Side-chain swaps in a minibinder against a Deinococcus maricopensis NUDIX hydrolase

The target is a NUDIX hydrolase from Deinococcus maricopensis.

Target sequence: MAEPRIGVGSIVLRGDEILLVRERGRWSLPKGGLEAGELVQTGAIRETYEETGLRVETRELAFIVEFHAQTWGHHLQFFYVGREVGGTLGPRDPDKEVQEAKFIPIRQLREYLRFRPRLLALEAWLKERRPRHFVFDLDQEPAMLRKRRRVDGAADAVE

Starting minibinder: ERFNFDPSDKRSAYDLLFAVMRHEAAKYGGEAEEFLATLSEEDRLEFMLDFVYENLNRSELKGIALDYFGLSEEEFEQFEKALEELNQ

Co-folded model of the target and the binder:
């Protein structure tokens, strides 16, 4: 039986723009796996530097996104608000898997992010700017992963 | 040799992507083939790409491709290129 995968990452904003990374041809928030013995906030800072070259401090949780299905396993991802304090944009990851780090206009977010659980959580947080735990039971809502036109409504969240 | 990958055939990249996903999903007891049969071809591809990107980093993907499916390193690089093209 597999343990939940713990992901850690950040949301870094510059005005109306948001920091994303491209890896293996797909865009996402800067994020990666939590390391052994590492606190989640520390991991968010580390992954942001490794994937983007930017040094951030974090004080606020932005959101937690959790998703589970028999075909997907169990994922719990923590995203912190990252305030830039230094660095220079460009990947620093030791495995050189990140192809690009870039600020994109928030209005173009759906052109970049395709993984819906994280996209919906991020959009809800961008609207309300308060910490929430978003839960996606994909066995109950398998259509969540289908490519569809947007339906009005917010993702379910546990507060 | 467990998978005969043909880099000149887009269907080969799709089939290998499915094989990788099925291999990884088996850890959770999931029936990937039955679920995918309920989806359109476009939705199947997006589902498999989402699965691979969220569940496997590059090192894990390479390990499965080389060690389980018998790809050479050159074939793995060609597979990665094909995945980026499918992702467009």
């Amino acid at each position: 039986m597999a343990e939940p995968r713990i992901g850690v990452g950040s949301i870094v904003l510059r005005g109306d723009e948001i920091l994303l990374v491209r890896e293996r041809g797909r865009w996402s928030l800067p994020k990666g796996g939590l390391e052994a013995g590492e606190l989640v906030q520390t991991g968010a800072i580390r992954e942001t530097y490794e994937e983007t070259g930017l040094r951030v401090e974090t004080r606020e949780l932005a959101f937690i996104v959790e998703f589970h299905a028999q075909t997907w396993g169990h994922h719990l991802q923590f995203f912190y608000v990252g305030r830039e304090v230094g660095g220079t944009l460009g990947p620093r990851d030791p495995d050189k898997e990140v192809q690009e780090a870039k600020f994109i206009p928030i209005r173009q977010l759906r052109e970049y992010l395709r993984f819906r659980p994280r996209l919906l959580a991020l959009e809800a947080w961008l609207k309300e700017r308060r910490p929430r735990h978003f839960v996606f039971d994909l066995d109950q809502e398998p259509a969540m992963l289908r490519k569809r036109r947007r339906v009005d409504g917010a993702a379910d969240a546990v507060e | 040799e467990r998978f005969n990958f043909d880099p000149s055939d887009k269907r080969s990249a799709y089939d290998l992507l499915f094989a990788v996903m099925r291999h990884e999903a088996a850890k959770y007891g999931g029936e990937a083939e039955e679920f995918l049969a309920t989806l359109s071809e476009e939705d199947r591809l997006e589902f498999m790409l989402d699965f691979v990107y969220e569940n496997l980093n590059r090192s894990e993907l390479k390990g499965i491709a080389l060690d389980y499916f018998g790809l050479s390193e050159e074939e793995f690089e060609q597979f990665e290129k094909a995945l980026e093209e499918l992702n467009q």

All structures here are computed, and every gain, loss or tie is an estimate rather than a measurement.

The first mutant is E42K+N87K. In the parent, meaning the best binder so far, E42 forms a salt bridge with target K147, and N87 hydrogen-bonds to target R26 and R114. The mutant ranks lower. K42 finds no stable partner and K87 lies near target R114, so added positive charge probably suits this basic surface poorly.

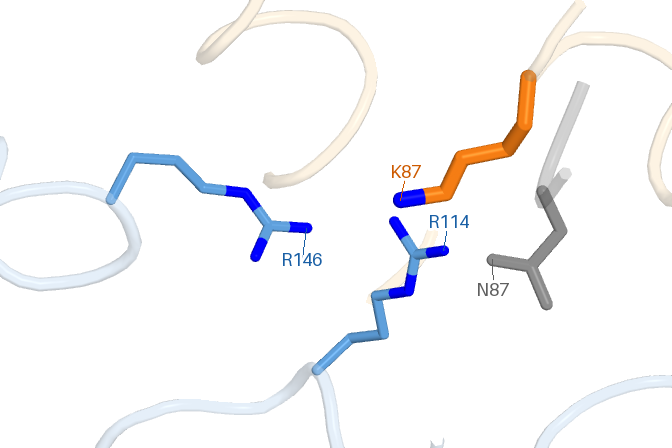
N87K near target R114 and R146, with the old side chain in gray (overlaid on the new pose), the new in orange and target residues in blue. These views use one predicted model apiece and draw its polar contacts as dashes; a bond that most other predictions lack is treated as absent in the text.

F47Y+L49K+F51M alters helix 3, where F47 rests against target W72 and L145, L49 grazes target R26, and F51 contacts target T71 and W72. The score is essentially unchanged. Y47 hydrogen-bonds to W72 and M51 still packs against it, which may offset the contacts given up.

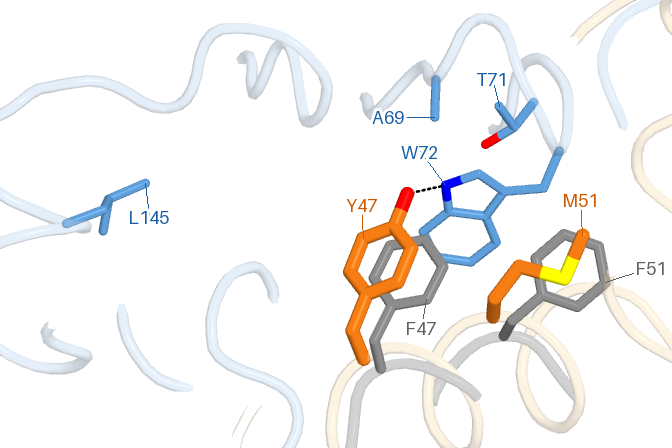
F47Y and F51M with target T71, W72 and L145.

In Y53K+E60Q+E84D, the outgoing Y53 lies against target R24 and R26, E60 pairs with target R5, and E84 touches target R24 and Q99. Predicted affinity decreases sharply. K53 reaches target E23 and D84 keeps its predecessor's partners, but Q60 loses the salt bridge. That loss and a lysine placed beside arginines are both plausible causes.

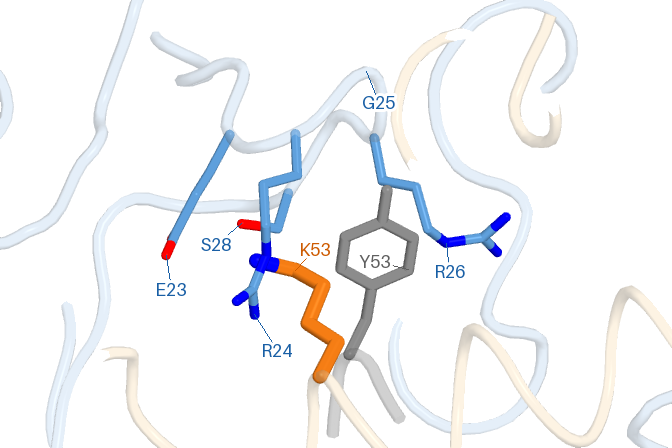
Y53K with target E23, R24 and R26.

F51A+E54D+E84K replaces F51 at target T71 and W72, E84 at target R24 and Q99, and E54, which packs on target W72 and F115 and pairs with R118. This mutant comes out far behind in the prediction. D54 bridges target K31 and R118, but the swapped positions no longer pack against T71, F115 or R24, suggesting that salt bridges cannot make up for the lost packing.

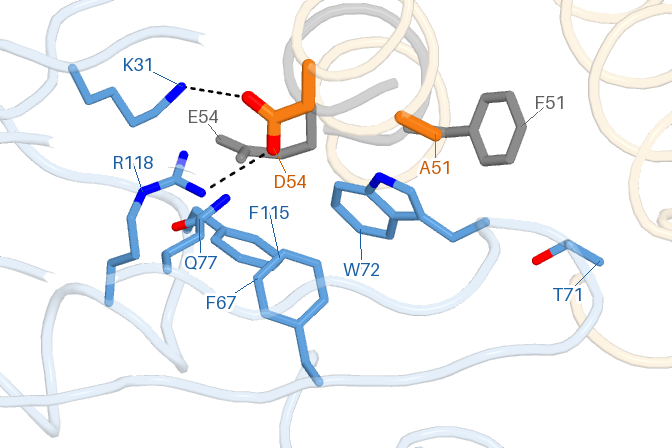
E54D and F51A with target K31, W72, F115 and R118.

Y53D alone removes the tyrosine that covers target R24 and R26 and hydrogen-bonds to the R24 backbone. It is superior by the score and becomes the parent. D53 sits against R26, and binder E54 gains a hydrogen bond to target Q77. A small acid probably complements these arginines better than a bulky ring.

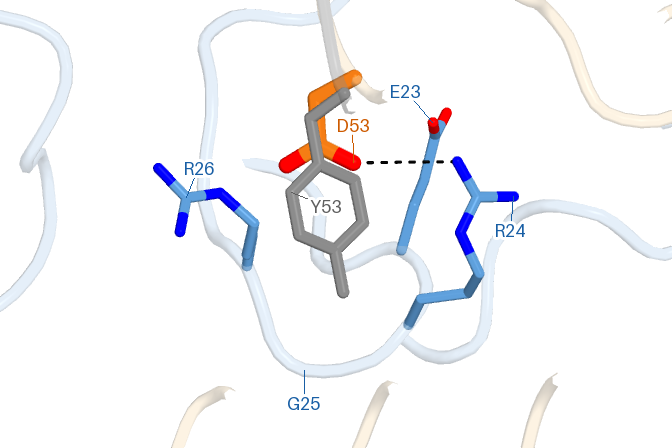
Y53D with target R24, G25 and R26.

F47Y, now on its own, adds a hydroxyl to the ring that contacts target W72 and L145. The prediction is about level with the parent. Y47 keeps both contacts and hydrogen-bonds to W72, a bond apparently worth little by itself.

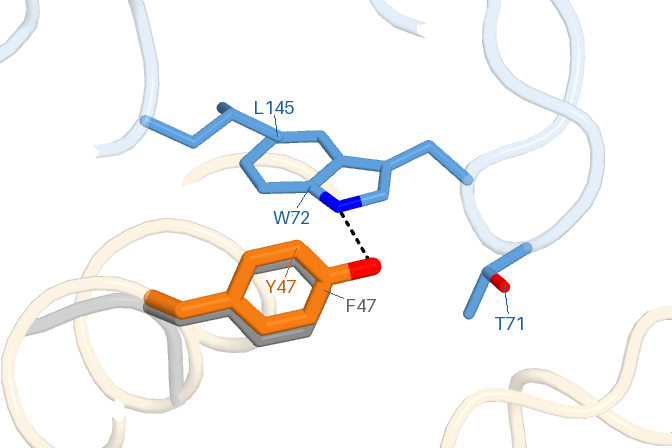
F47Y with target T71, W72 and L145.

D50N+N87S changes two neighbors of target R26: D50 forms a salt bridge with it, while N87 in helix 5 hydrogen-bonds to it, to target R114 and to the R24 backbone. Predicted affinity increases, and both swaps are carried forward. N50 hydrogen-bonds to R26 and retains the packing on target W72 and F115, while S87 keeps a backbone bond to R114. With polar contacts lost overall, the gain has no evident explanation, and neither swap can be credited alone.

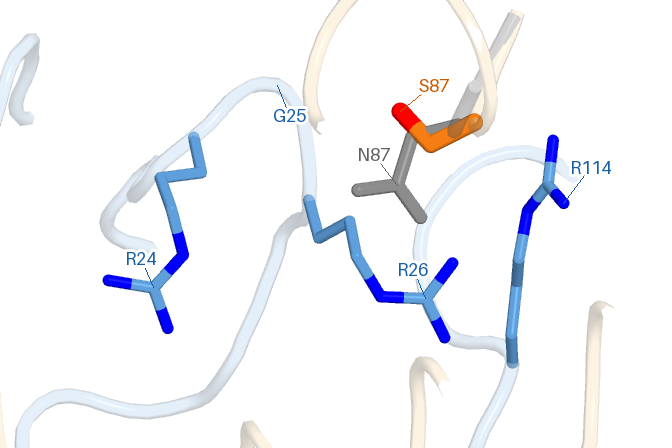
N87S with target R24, G25, R26 and R114.

Next is L49M+D53E+S87L. All three outgoing residues meet target R26; D53 by now forms salt bridges with both R24 and R26, and S87 bonds to R114. The mutant is inferior by the score. E53 pairs only with R26, L87 lacks the R114 bond, and binder E80 and L83 leave R24. Larger side chains may crowd this patch.

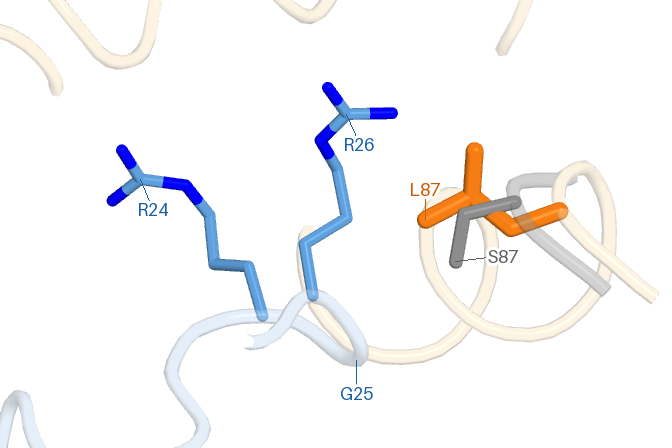
S87L with target R24, G25 and R26.

F47N+L49D+N50Y involves F47, against target W72 and L145, along with L49 and N50, both at target R26. It ranks much lower. D49 gains a salt bridge to R26 and Y50 packs broadly, but N47 scarcely reaches W72 or L145. Losing the aromatic ring at 47 is a likely cost, though the bulk of Y50 could also matter.

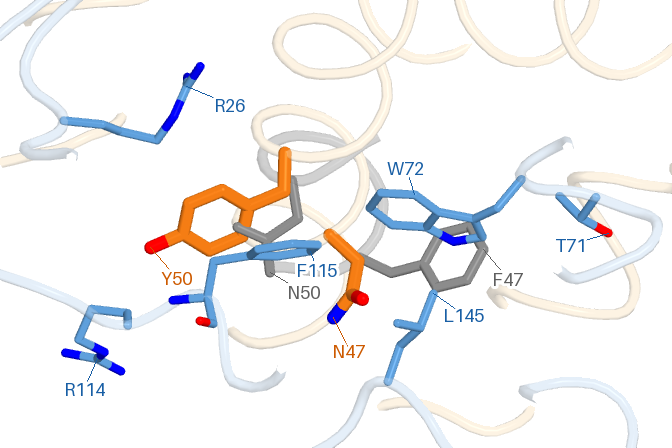
N50Y and F47N with target R26, W72, F115 and L145.

F47Y+E54Y again alters the ring at target W72 and L145. It also replaces E54, which in this parent bridges target K31 and R118, hydrogen-bonds to Q77 and packs on F67, W72 and F115. The decrease in predicted affinity is large. Y54 keeps the packing but forms no salt bridges. Since F47Y alone was neutral, the loss of the glutamate is probably responsible.

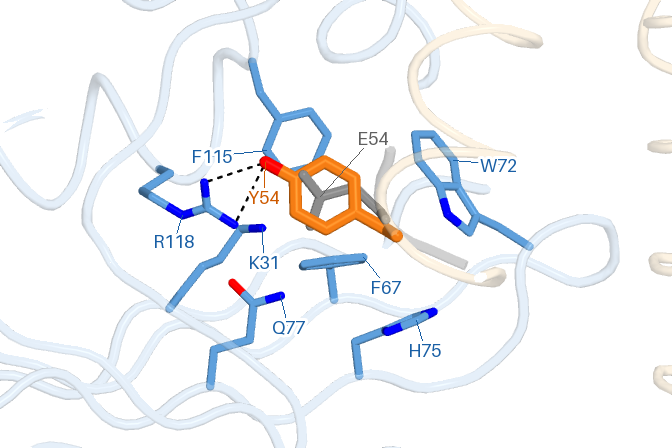
E54Y with target K31, F67, Q77 and R118.

F35Y modifies a helix 2 ring that leans on target P142. The ranking hardly moves. Y35 makes the same contact, and its hydroxyl finds no target partner.

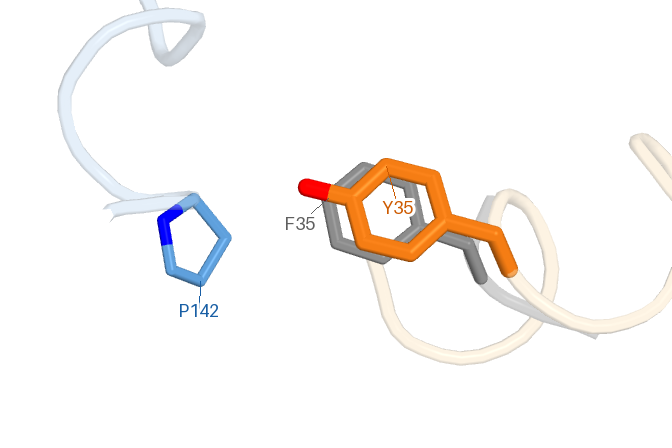
F35Y with target P142.

L56D acts on the loop after helix 3, where L56 only brushes target R5. The mutant is far inferior by the score. D56 has no lasting target contact, and binder D43, R58 and E80 each lose an interaction. The leucine's own contact cannot explain this; it may instead support the binder's fold.

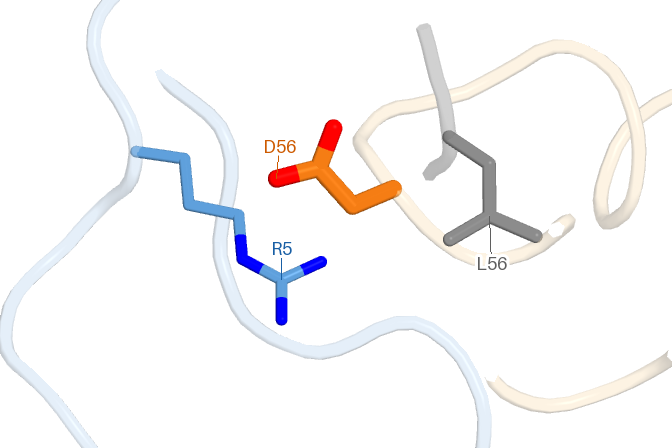
L56D with target R5.

Y28L+S59T replaces Y28 in helix 1, which lies on target W72 and G73, and S59, at the fringe of target D95. The prediction is a near tie. Both sets of contacts persist, so leucine seems an adequate substitute for the ring.

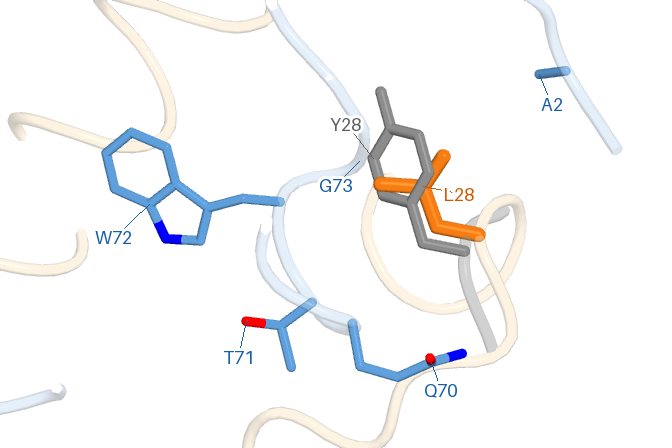
Y28L with target W72 and G73.

In R58M+L83F, the original R58 hydrogen-bonds to the backbone of target D95 and rests on E97, while L83 contacts target R24. The mutant comes out behind in the prediction. M58 and F83 both pack on R24, but the D95 bond disappears and binder E80 loses its R24 packing. Removing a positive charge from this acidic target loop may contribute.

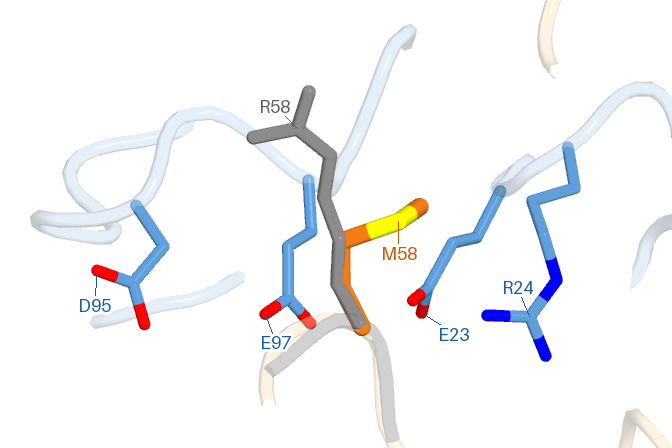
R58M with target R24, D95 and E97.

A32V+F35E+F47Y changes A32, which skims target T71, F35 on target P142, and F47 on target W72 and L145. It ranks higher, and all three swaps enter the parent. Y47 hydrogen-bonds to both T71 and W72, and binder A25 and E35 now pack on T71, although E35 lies near the like-charged target D139. A closer fit around T71 may explain the gain, which cannot be assigned to one swap.

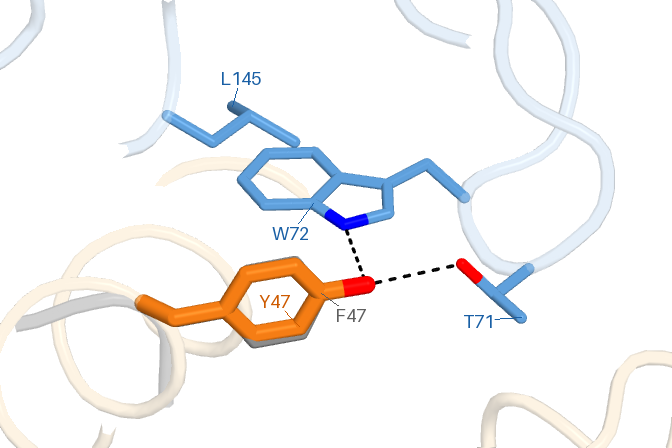
F47Y with target T71, W72 and L145.

N50M+E54W+S87A removes the N50 hydrogen bond to target R26, the E54 carboxylate at target K31, Q77 and R118, and the S87 hydroxyl beside R26. Predicted affinity falls steeply. M50 and W54 pack on the target's aromatic residues but make none of the former polar bonds, and A87 is almost out of contact. As with E54Y, bulk appears unable to replace the charge.

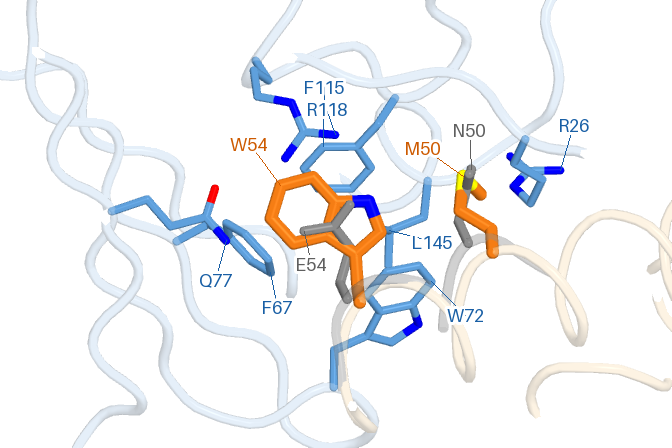
E54W and N50M with target R26, W72, F115 and R118.

E31Q+N57D concerns two loop residues that only just reach the target, at T71 and R5 respectively. The score stays about the same. Both replacements remain peripheral, which probably explains the tolerance.

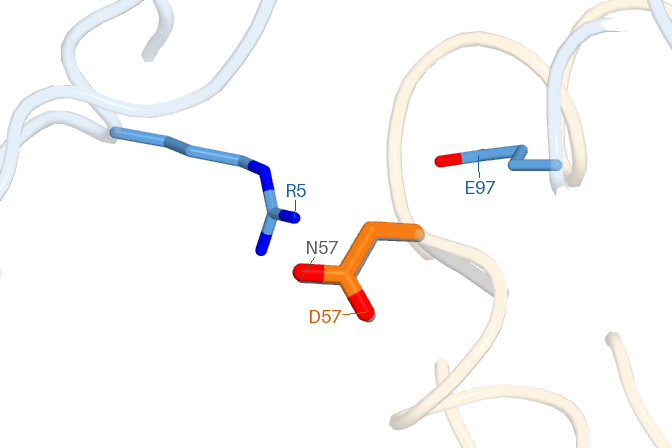
N57D with target R5 and E97.

D43K reverses the charge of a helix 3 residue that touches target R146 and hydrogen-bonds to the K147 backbone. The mutant ranks alongside the parent. K43 makes no persistent target contact, so these interactions seem dispensable.

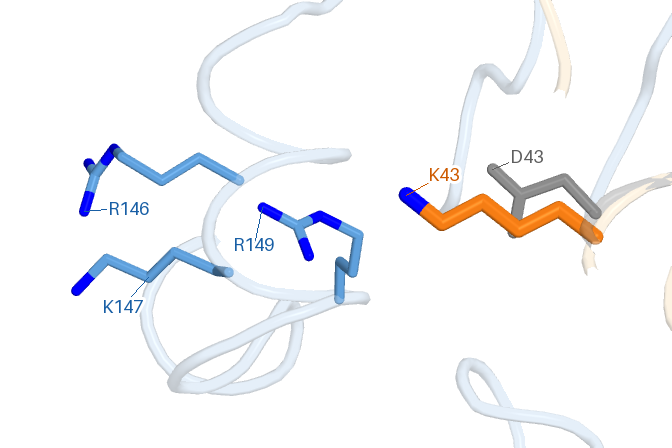
D43K with target R146, K147 and R149.

The best design overall carries A32V+F35E+F47Y+D50N+Y53D+N87S. It ranks far above the starting binder, and its interface is predicted with confidence.

Final minibinder: ERFNFDPSDKRSAYDLLFAVMRHEAAKYGGEVEEELATLSEEDRLEYMLNFVDENLNRSELKGIALDYFGLSEEEFEQFEKALEELSQ

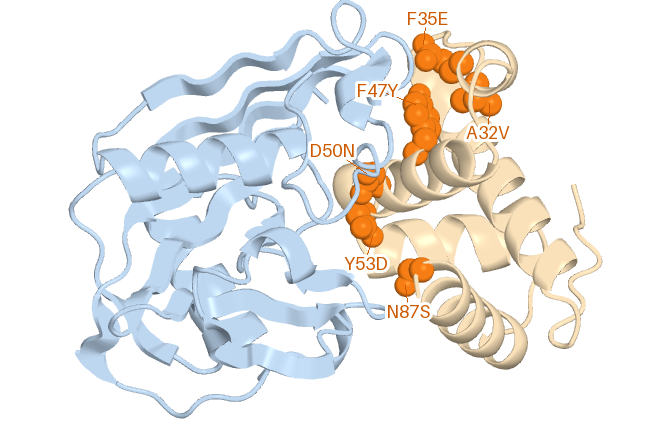
The final complex, with the target in pale blue, the binder in pale orange and side chains that differ from the start as orange spheres.

The predictions favor a binder whose helix 3 carries the interface, covering the target's aromatic patch while offering acids to the basic residues around it. Binder position 54 does best as glutamate, reaching target K31, Q77 and R118. Position 47 suits phenylalanine or tyrosine against target W72 and L145, with sizeable nonpolar side chains at 28 and 51 also meeting W72. Around target R26, the favored binder residues are small and polar: aspartate at 53 and, tested as a pair, asparagine at 50 and serine at 87.

The predictions also support keeping binder L56 and, less certainly because they changed only in combination, R58, E60 and E84, which face target E97, R5 and R24 respectively. They disfavor aspartate at binder position 56, aromatic residues at 54, and mutants that put lysine at 53, 84 or 87, beside the target's arginines. Binder positions 31, 43, 57 and 59 appear tolerant of the swaps tried.